Researcher: The target is the enamine deaminase RidA.

Target sequence: MSDREIIVPPTMELIMDRAGYAPAVRVGNTLYCSGQVGRTRDMEVILNPEAQFIACWENLRTVLAEAGCTFDDIVDMTTYHVSMSEHMPVFRDVKNRLFPRGQCAWTCIGVAELAHPGLLLEIKCIAVIRQP

Starting minibinder: SLIPEDAEPEVTGAEEVPPDLAEKIVEQVVERIVENADRGRLPVGFTTEDGYYVAAIQTEDPQVFDVRVYDKKRPKEKAKVFTLRVTHAALAN

Modelled complex:
Amino acid sequence: MSDREIIVPPTMELIMDRAGYAPAVRVGNTLYCSGQVGRTRDMEVILNPEAQFIACWENLRTVLAEAGCTFDDIVDMTTYHVSMSEHMPVFRDVKNRLFPRGQCAWTCIGVAELAHPGLLLEIKCIAVIRQP
Amino acid sequence: SLIPEDAEPEVTGAEEVPPDLAEKIVEQVVERIVENADRGRLPVGFTTEDGYYVAAIQTEDPQVFDVRVYDKKRPKEKAKVFTLRVTHAALAN
Repeated sequence: MSDREIIVPPTMELIMDRAGYAPAVRVGNTLYCSGQVGRTRDMEVILNPEAQFIACWENLRTVLAEAGCTFDDIVDMTTYHVSMSEHMPVFRDVKNRLFPRGQCAWTCIGVAELAHPGLLLEIKCIAVIRQP
Repeated sequence: SLIPEDAEPEVTGAEEVPPDLAEKIVEQVVERIVENADRGRLPVGFTTEDGYYVAAIQTEDPQVFDVRVYDKKRPKEKAKVFTLRVTHAALAN
């Protein structure tokens, strides 16, 4: 408990204060990231699916970067999808551009809804900080 | 600062974007890229006052971006896409 570090990008301090969760928590070399969704800096849900998915990945990258990590440091990822069959092709295209190898443990699951109307994707991950 | 203020970003492929909108988007993209270039916080995304969401995705050339423009009033429309080169010291790696 005493070895945990809260990881918060400067652009997410307002979200953390209002939503009551940390963007990530580091314990030793393991980074536990909260789920990220496709919202703007001002917490607006992006309605276009492609734009929303890009924003979701960008928000995740922002959290990882604050801890000195990249997508290549992800070891376990769960993706939650609303209307998965309809949106999977666009999700896959975006993921392949931003995270092309995707060499991590991955669970992909369809859900009835996410926390706010219009959300189609949430990405939760665990990353490991590698020593040089 | 020897280059960035007077250097014009190089835009390619913006034929489907109205010229005045493209100019506003390019200015904001450059500003956001500079703000976020220091820690690998690319791609970047933002909303314009004119009702667009813009995403800039860095290509394999760190100074070259795929810029995608989405009309918030027409959320099912495909992005309009163009290419932008931004010359900035933080991106020259």

Modeller: All structures here are computed models, and their effects on binding are predicted rather than measured.

Researcher: What does D66L, on the binder's fourth strand, do?

Modeller: It comes out behind in the prediction. Binder D66 forms a salt bridge with target R97, while leucine finds no lasting partner. A hydrocarbon side chain cannot balance the arginine's positive charge, which probably accounts for the loss.

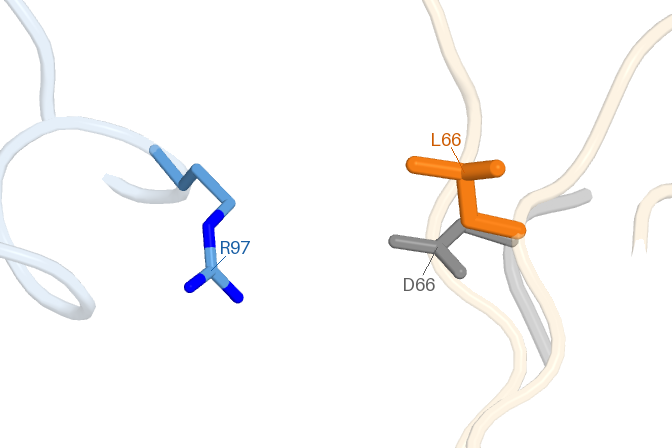
D66L beside target R97, with the old side chain in gray, the new one in orange and the target in blue. Throughout, dashed lines are the polar contacts of just the one model drawn; the discussion ignores those that don't recur across predictions.

Researcher: And A55G, on the third strand?

Modeller: Predicted binding is weaker. Binder A55 only grazes target I54, and glycine gives up even that. Binder P43 and I57 gain packing against target L98 and R97, respectively, but apparently too little to compensate. Glycine's flexibility may also unsettle the strand.

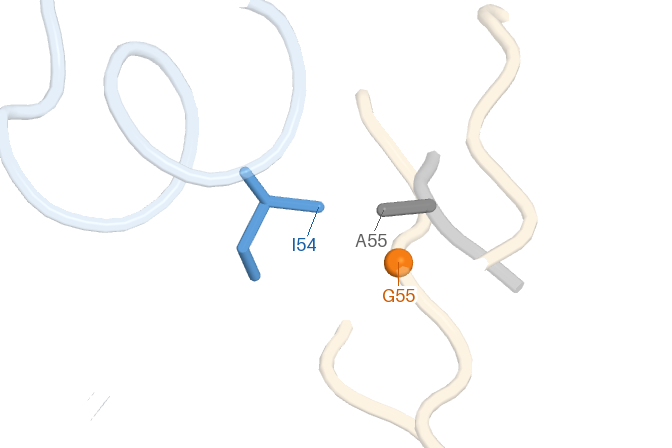
A55G with target I54.

Researcher: How about reversing a loop charge with K76D?

Modeller: The prediction is essentially unchanged, and the starting design remains the template. Binder K76 merely brushes target N48, and aspartate holds no contact, so there seems little to lose. New packing of binder P43 against target L98, and binder R68 against target E50, brings no clear benefit.

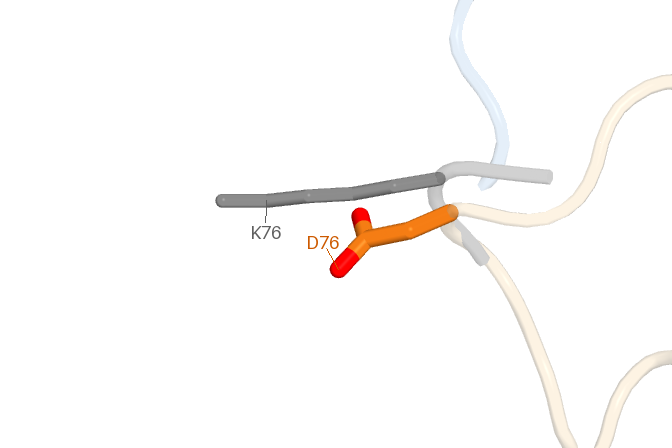
The K76D swap on the binder.

Researcher: What happens with L42E, in another loop?

Modeller: This mutant comes out ahead in the prediction and becomes the template. Binder L42 has a backbone hydrogen bond with target R61, whereas the glutamate has no consistent target partner in this model. The contacts do not explain the gain.

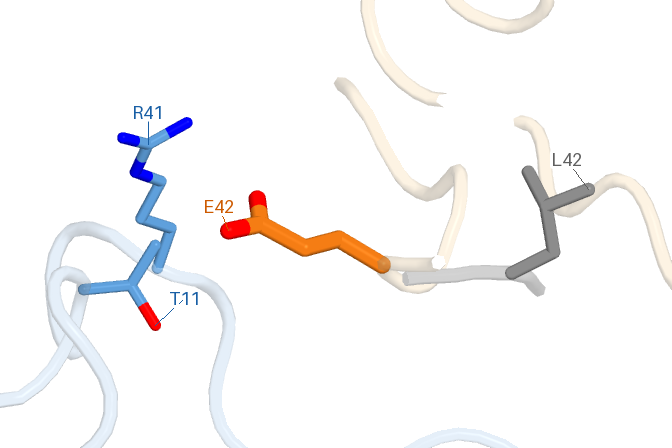
L42E with target T11 and R41, the old binder overlaid on the new pose.

Researcher: What about D66E on the fourth strand?

Modeller: Predicted binding stays about level, so the template keeps D66. The longer glutamate makes only glancing contact with target R97 in place of the salt bridge. Since glutamate is tolerated and leucine is not, a negative charge near R97 may matter more than the exact pairing.

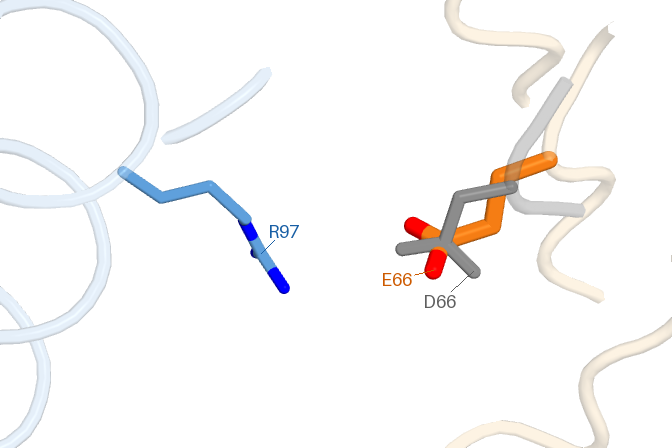
D66E next to target R97.

Researcher: How does Y53K, on the third strand, fare?

Modeller: It is predicted to destabilize the complex severely. Binder Y53 lies against target T40, I46 and A51, a largely nonpolar patch suited to a broad ring. Lysine is slender and charged, and probably covers it poorly. The mutant cannot be placed reliably, so its contacts are unknown.

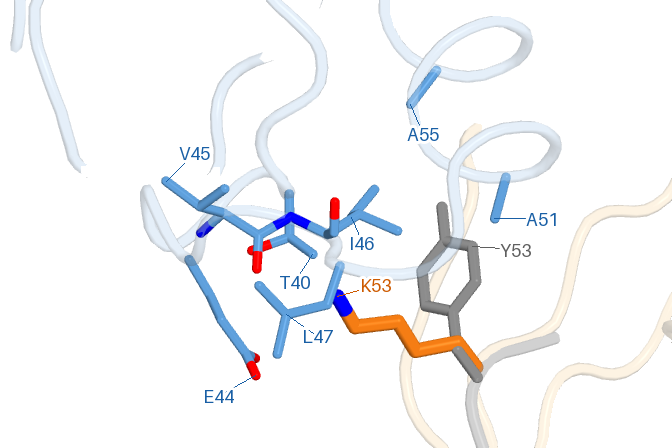
Y53K overlaid on the earlier pose, with target T40, E44, V45, I46, L47, A51 and A55.

Researcher: Suppose the loop swap V44S comes together with Y70W on the fourth strand?

Modeller: Predicted binding is stronger, and both swaps enter the template. Binder V44 has no regular partner, but serine hydrogen-bonds to target E58 through backbone and side chain, while binder P43 gains packing against target N59.

Binder Y70 rests on target N48, E50 and A51 and hydrogen-bonds to E50. Tryptophan keeps that packing, extends it to target I54 and hydrogen-bonds to N48 instead. The larger ring plausibly buries more nonpolar surface, but neither swap can be credited alone.

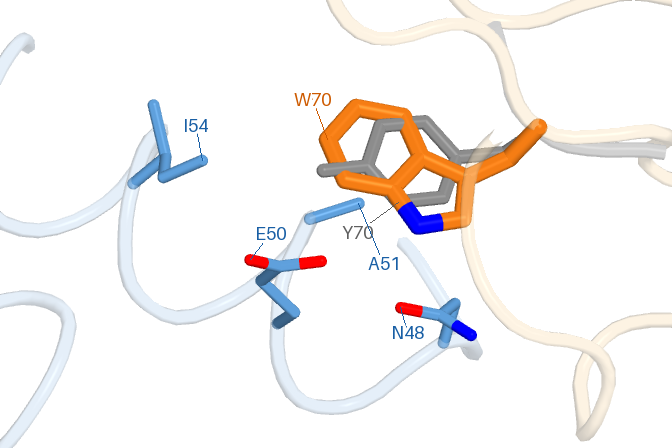
Y70W among target N48, E50, A51 and I54.

Researcher: With those in place, what does D66A do?

Modeller: It falls behind in the prediction. Alanine loses the salt bridge to target R97, which again suggests that the charge matters. The binder's loop contacts also change: E42 meets target R61, G45 replaces S44 in backbone bonding to target E58, and P43 leaves target E58 and N59.

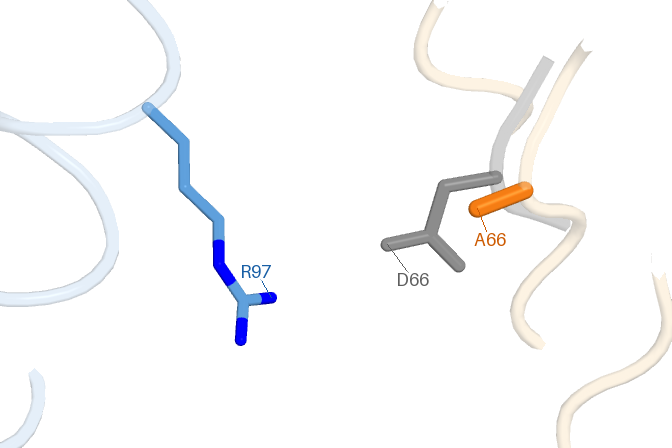
D66A with target R97.

Researcher: And R68E, further along that strand?

Modeller: Predicted binding is far weaker. Binder R68 lies against target E50 and forms a salt bridge with it, despite sitting near the positive target R97. Glutamate would presumably repel E50, though the model gives no dependable arrangement in which to check that.

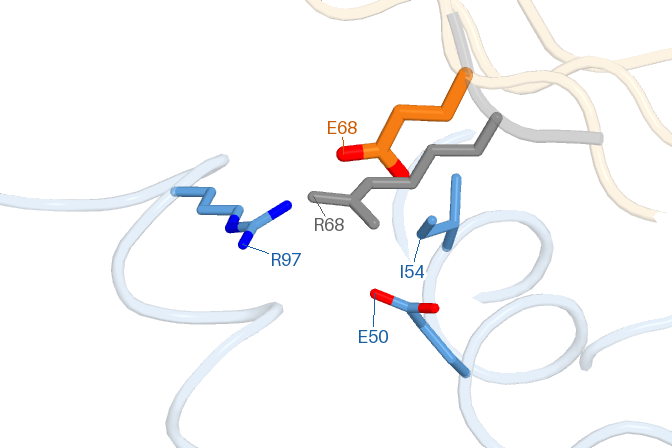
R68E superimposed on the earlier pose, with target E50, I54 and R97.

Researcher: What comes of the loop swap E77N?

Modeller: It comes out far behind in the prediction. Both glutamate and asparagine make a backbone hydrogen bond with target N48, so the local contacts offer no explanation. Elsewhere, binder E42 gains packing against target R61, binder P43 leaves target E58 and N59, and binder S44 loses its backbone bond to E58. The missing negative charge could matter, but that is conjecture.

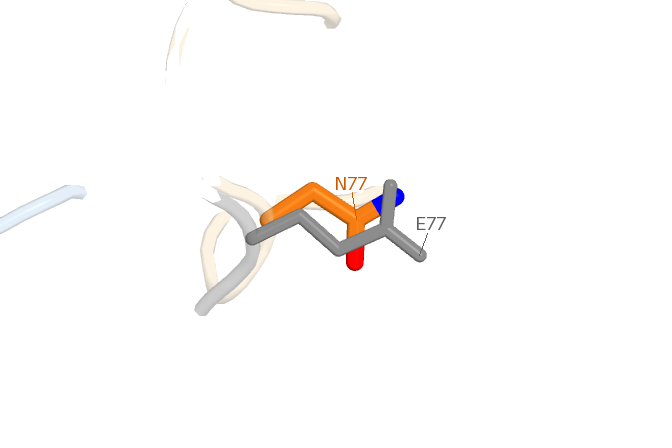
The E77N swap on the binder.

Researcher: What about N36Q, in the binder's first helix?

Modeller: It is predicted to stabilize the complex and joins the template. Neither amide side chain steadily touches the target, so the effect looks indirect. Binder E42 now packs against target R61 and forms a salt bridge with it, and binder P43 gains a backbone hydrogen bond to R61. That may outweigh the loss of P43's packing against target E58 and N59 and of binder S44's backbone bond to E58.

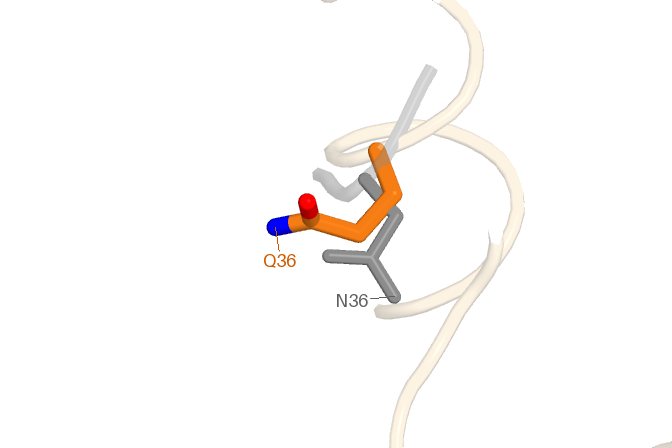
The N36Q swap on the binder.

Researcher: How does R41W in the binder's loop turn out?

Modeller: Predicted binding is much weaker. Binder R41 lies against target A65 and pairs with the negative target E66. Tryptophan cannot form that salt bridge and settles against target E58 and R61. Binder E42 and P43 both let go of R61, turning to the target's own R41 and T62, respectively. The added aromatic packing seems a poor substitute for the original charge pairs.

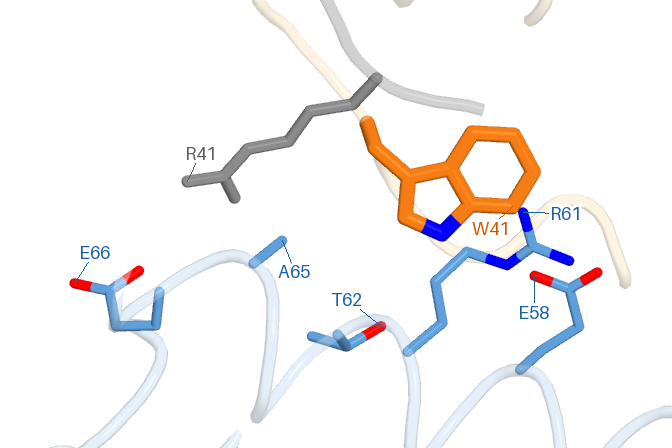
Binder R41W with target E58, R61, T62, A65 and E66.

Researcher: And a serine in the loop, E77S?

Modeller: This mutant lands far behind in the prediction. The backbone bond to target N48 survives, but target R61 loses its packing with binder E42 and its backbone bond with binder P43. Binder R32 also approaches target R41, a like charge. Both neutral replacements suggest that glutamate contributes something beyond its backbone, although the contacts do not show what.

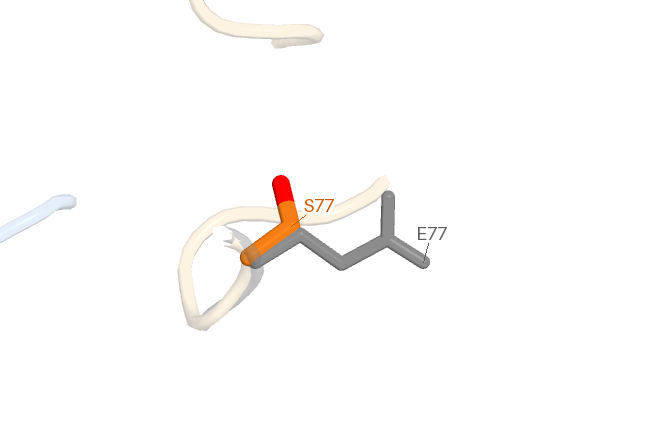
The E77S swap on the binder.

Researcher: What does W70R do on the fourth strand?

Modeller: It is predicted to destabilize the complex greatly. Binder W70 covers target N48, E50, A51 and I54 and hydrogen-bonds to N48. Arginine could in principle pair with E50, but no trustworthy placement emerges. With tyrosine and tryptophan both accommodated, this site appears to favor an aromatic ring.

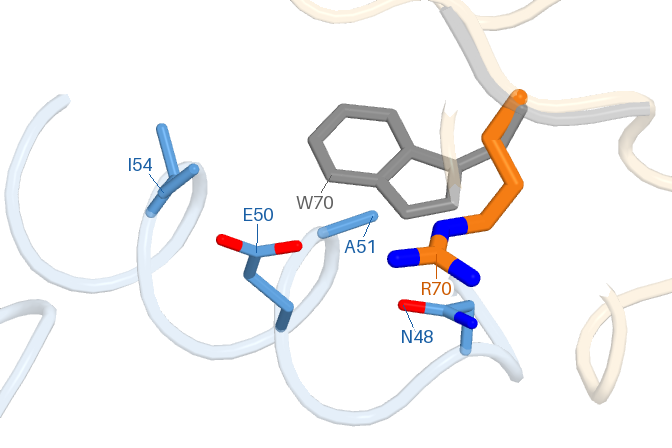
W70R overlaid on the earlier pose, with target N48, E50, A51 and I54.

Researcher: What if the binder carries R41W and E77S together?

Modeller: Predicted binding is far weaker, as with each alone. The binder shifts, and W41 finds no steady partner to replace target A65 and E66, while S77 retains the backbone bond to target N48. Binder E42's packing and P43's bond with target R61 disappear, as does binder G45's backbone bond to target E58. Binder R32 again nears target R41.

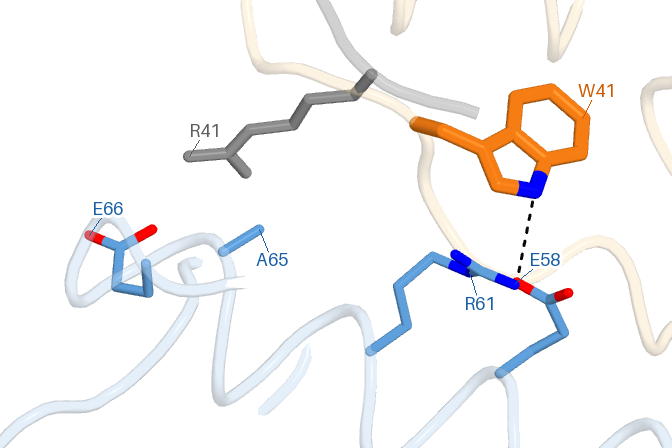
Binder R41W with target E58, R61, A65 and E66.

Researcher: How about shortening a loop side chain with E60D?

Modeller: The prediction hardly moves, and the template keeps E60. Neither acid holds on to the target, and the charge is preserved, which fits an unchanged result.

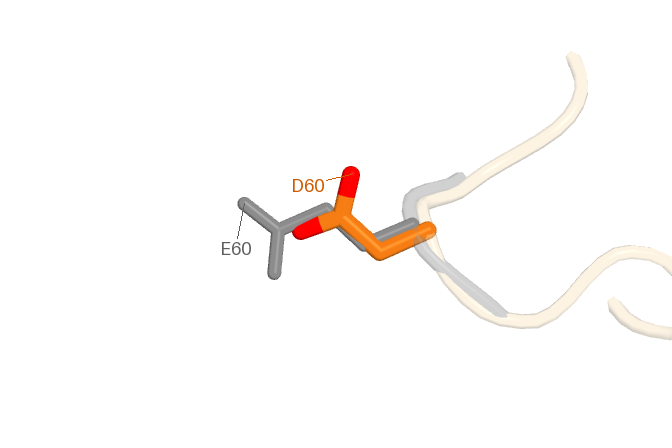
The E60D swap on the binder.

Researcher: And A79N, also in a loop?

Modeller: It comes out a long way behind in the prediction. Binder A79 only skims target E50, and the mutant's position on the target is uncertain. A larger polar side chain might crowd the interface or disturb the loop, but so light a contact does not explain the size of the loss.

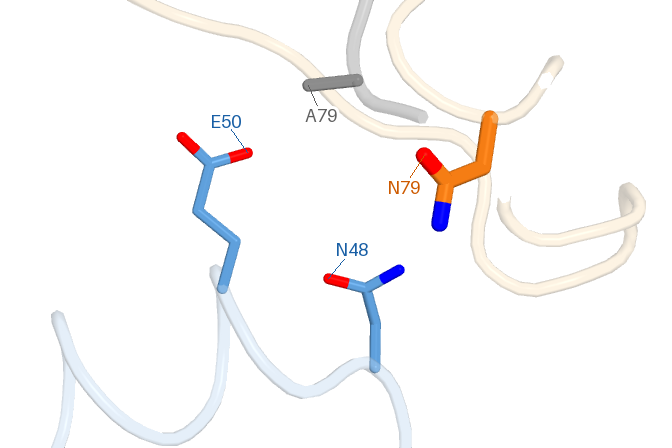
A79N superimposed on the earlier pose, with target N48 and E50.

Researcher: What about Y53Q with D66T, on the third and fourth strands?

Modeller: The pair is predicted to destabilize the complex sharply, and the binder sits differently. Glutamine trades the tyrosine's packing against target I46 and A51 for hydrogen bonds to the backbone of target V45 and L47. Threonine loses the salt bridge to target R97. Both losses plausibly contribute, but their shares cannot be separated.

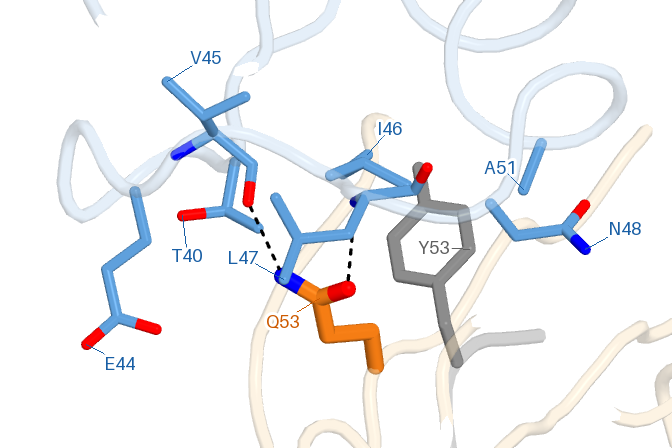
Y53Q with target T40, E44, V45, I46, L47, N48 and A51.

Researcher: Which design is best overall?

Modeller: The template carrying N36Q, L42E, V44S and Y70W. Its predicted binding is far stronger than the starting design's, and its interface is modelled with confidence.

Final sequence: SLIPEDAEPEVTGAEEVPPDLAEKIVEQVVERIVEQADRGREPSGFTTEDGYYVAAIQTEDPQVFDVRVWDKKRPKEKAKVFTLRVTHAALAN

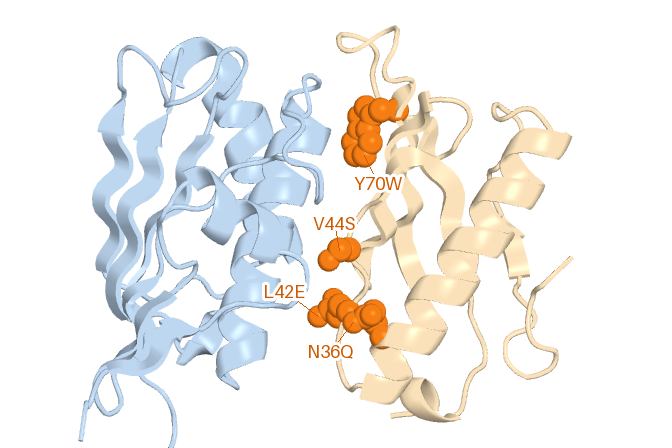
The final complex, with the target in pale blue, the binder in pale orange and side chains that differ from the start as orange spheres.

Researcher: What does this target want from a binder?

Modeller: The predictions favor aromatic rings on the binder's strands: Y53 over target I46 and A51, and W70 across target N48, E50, A51 and I54. Binder I57 adds nonpolar packing against target I54 and L98, and binder P75 against target L47, though neither is varied here.

Around those rings, they favor complementary charges: binder R41 with target E66, binder E42 with target R61, binder R68 with target E50, and either acid at binder position 66 near target R97. Binder K72 also pairs with target E44, but its importance is untested. Backbone hydrogen bonds link binder P43, G45 and E77 to target R61, E58 and N48, respectively. Glutamine at binder position 36 seems to help indirectly, while the value of S44 alone is unknown.

The predictions argue against replacing the binder's rings with charged side chains, removing the charge at 41 or 66, reversing it at 68, or putting glycine at 55. They also favor keeping E77 and the small A79, which are much more sensitive than their modest contacts suggest.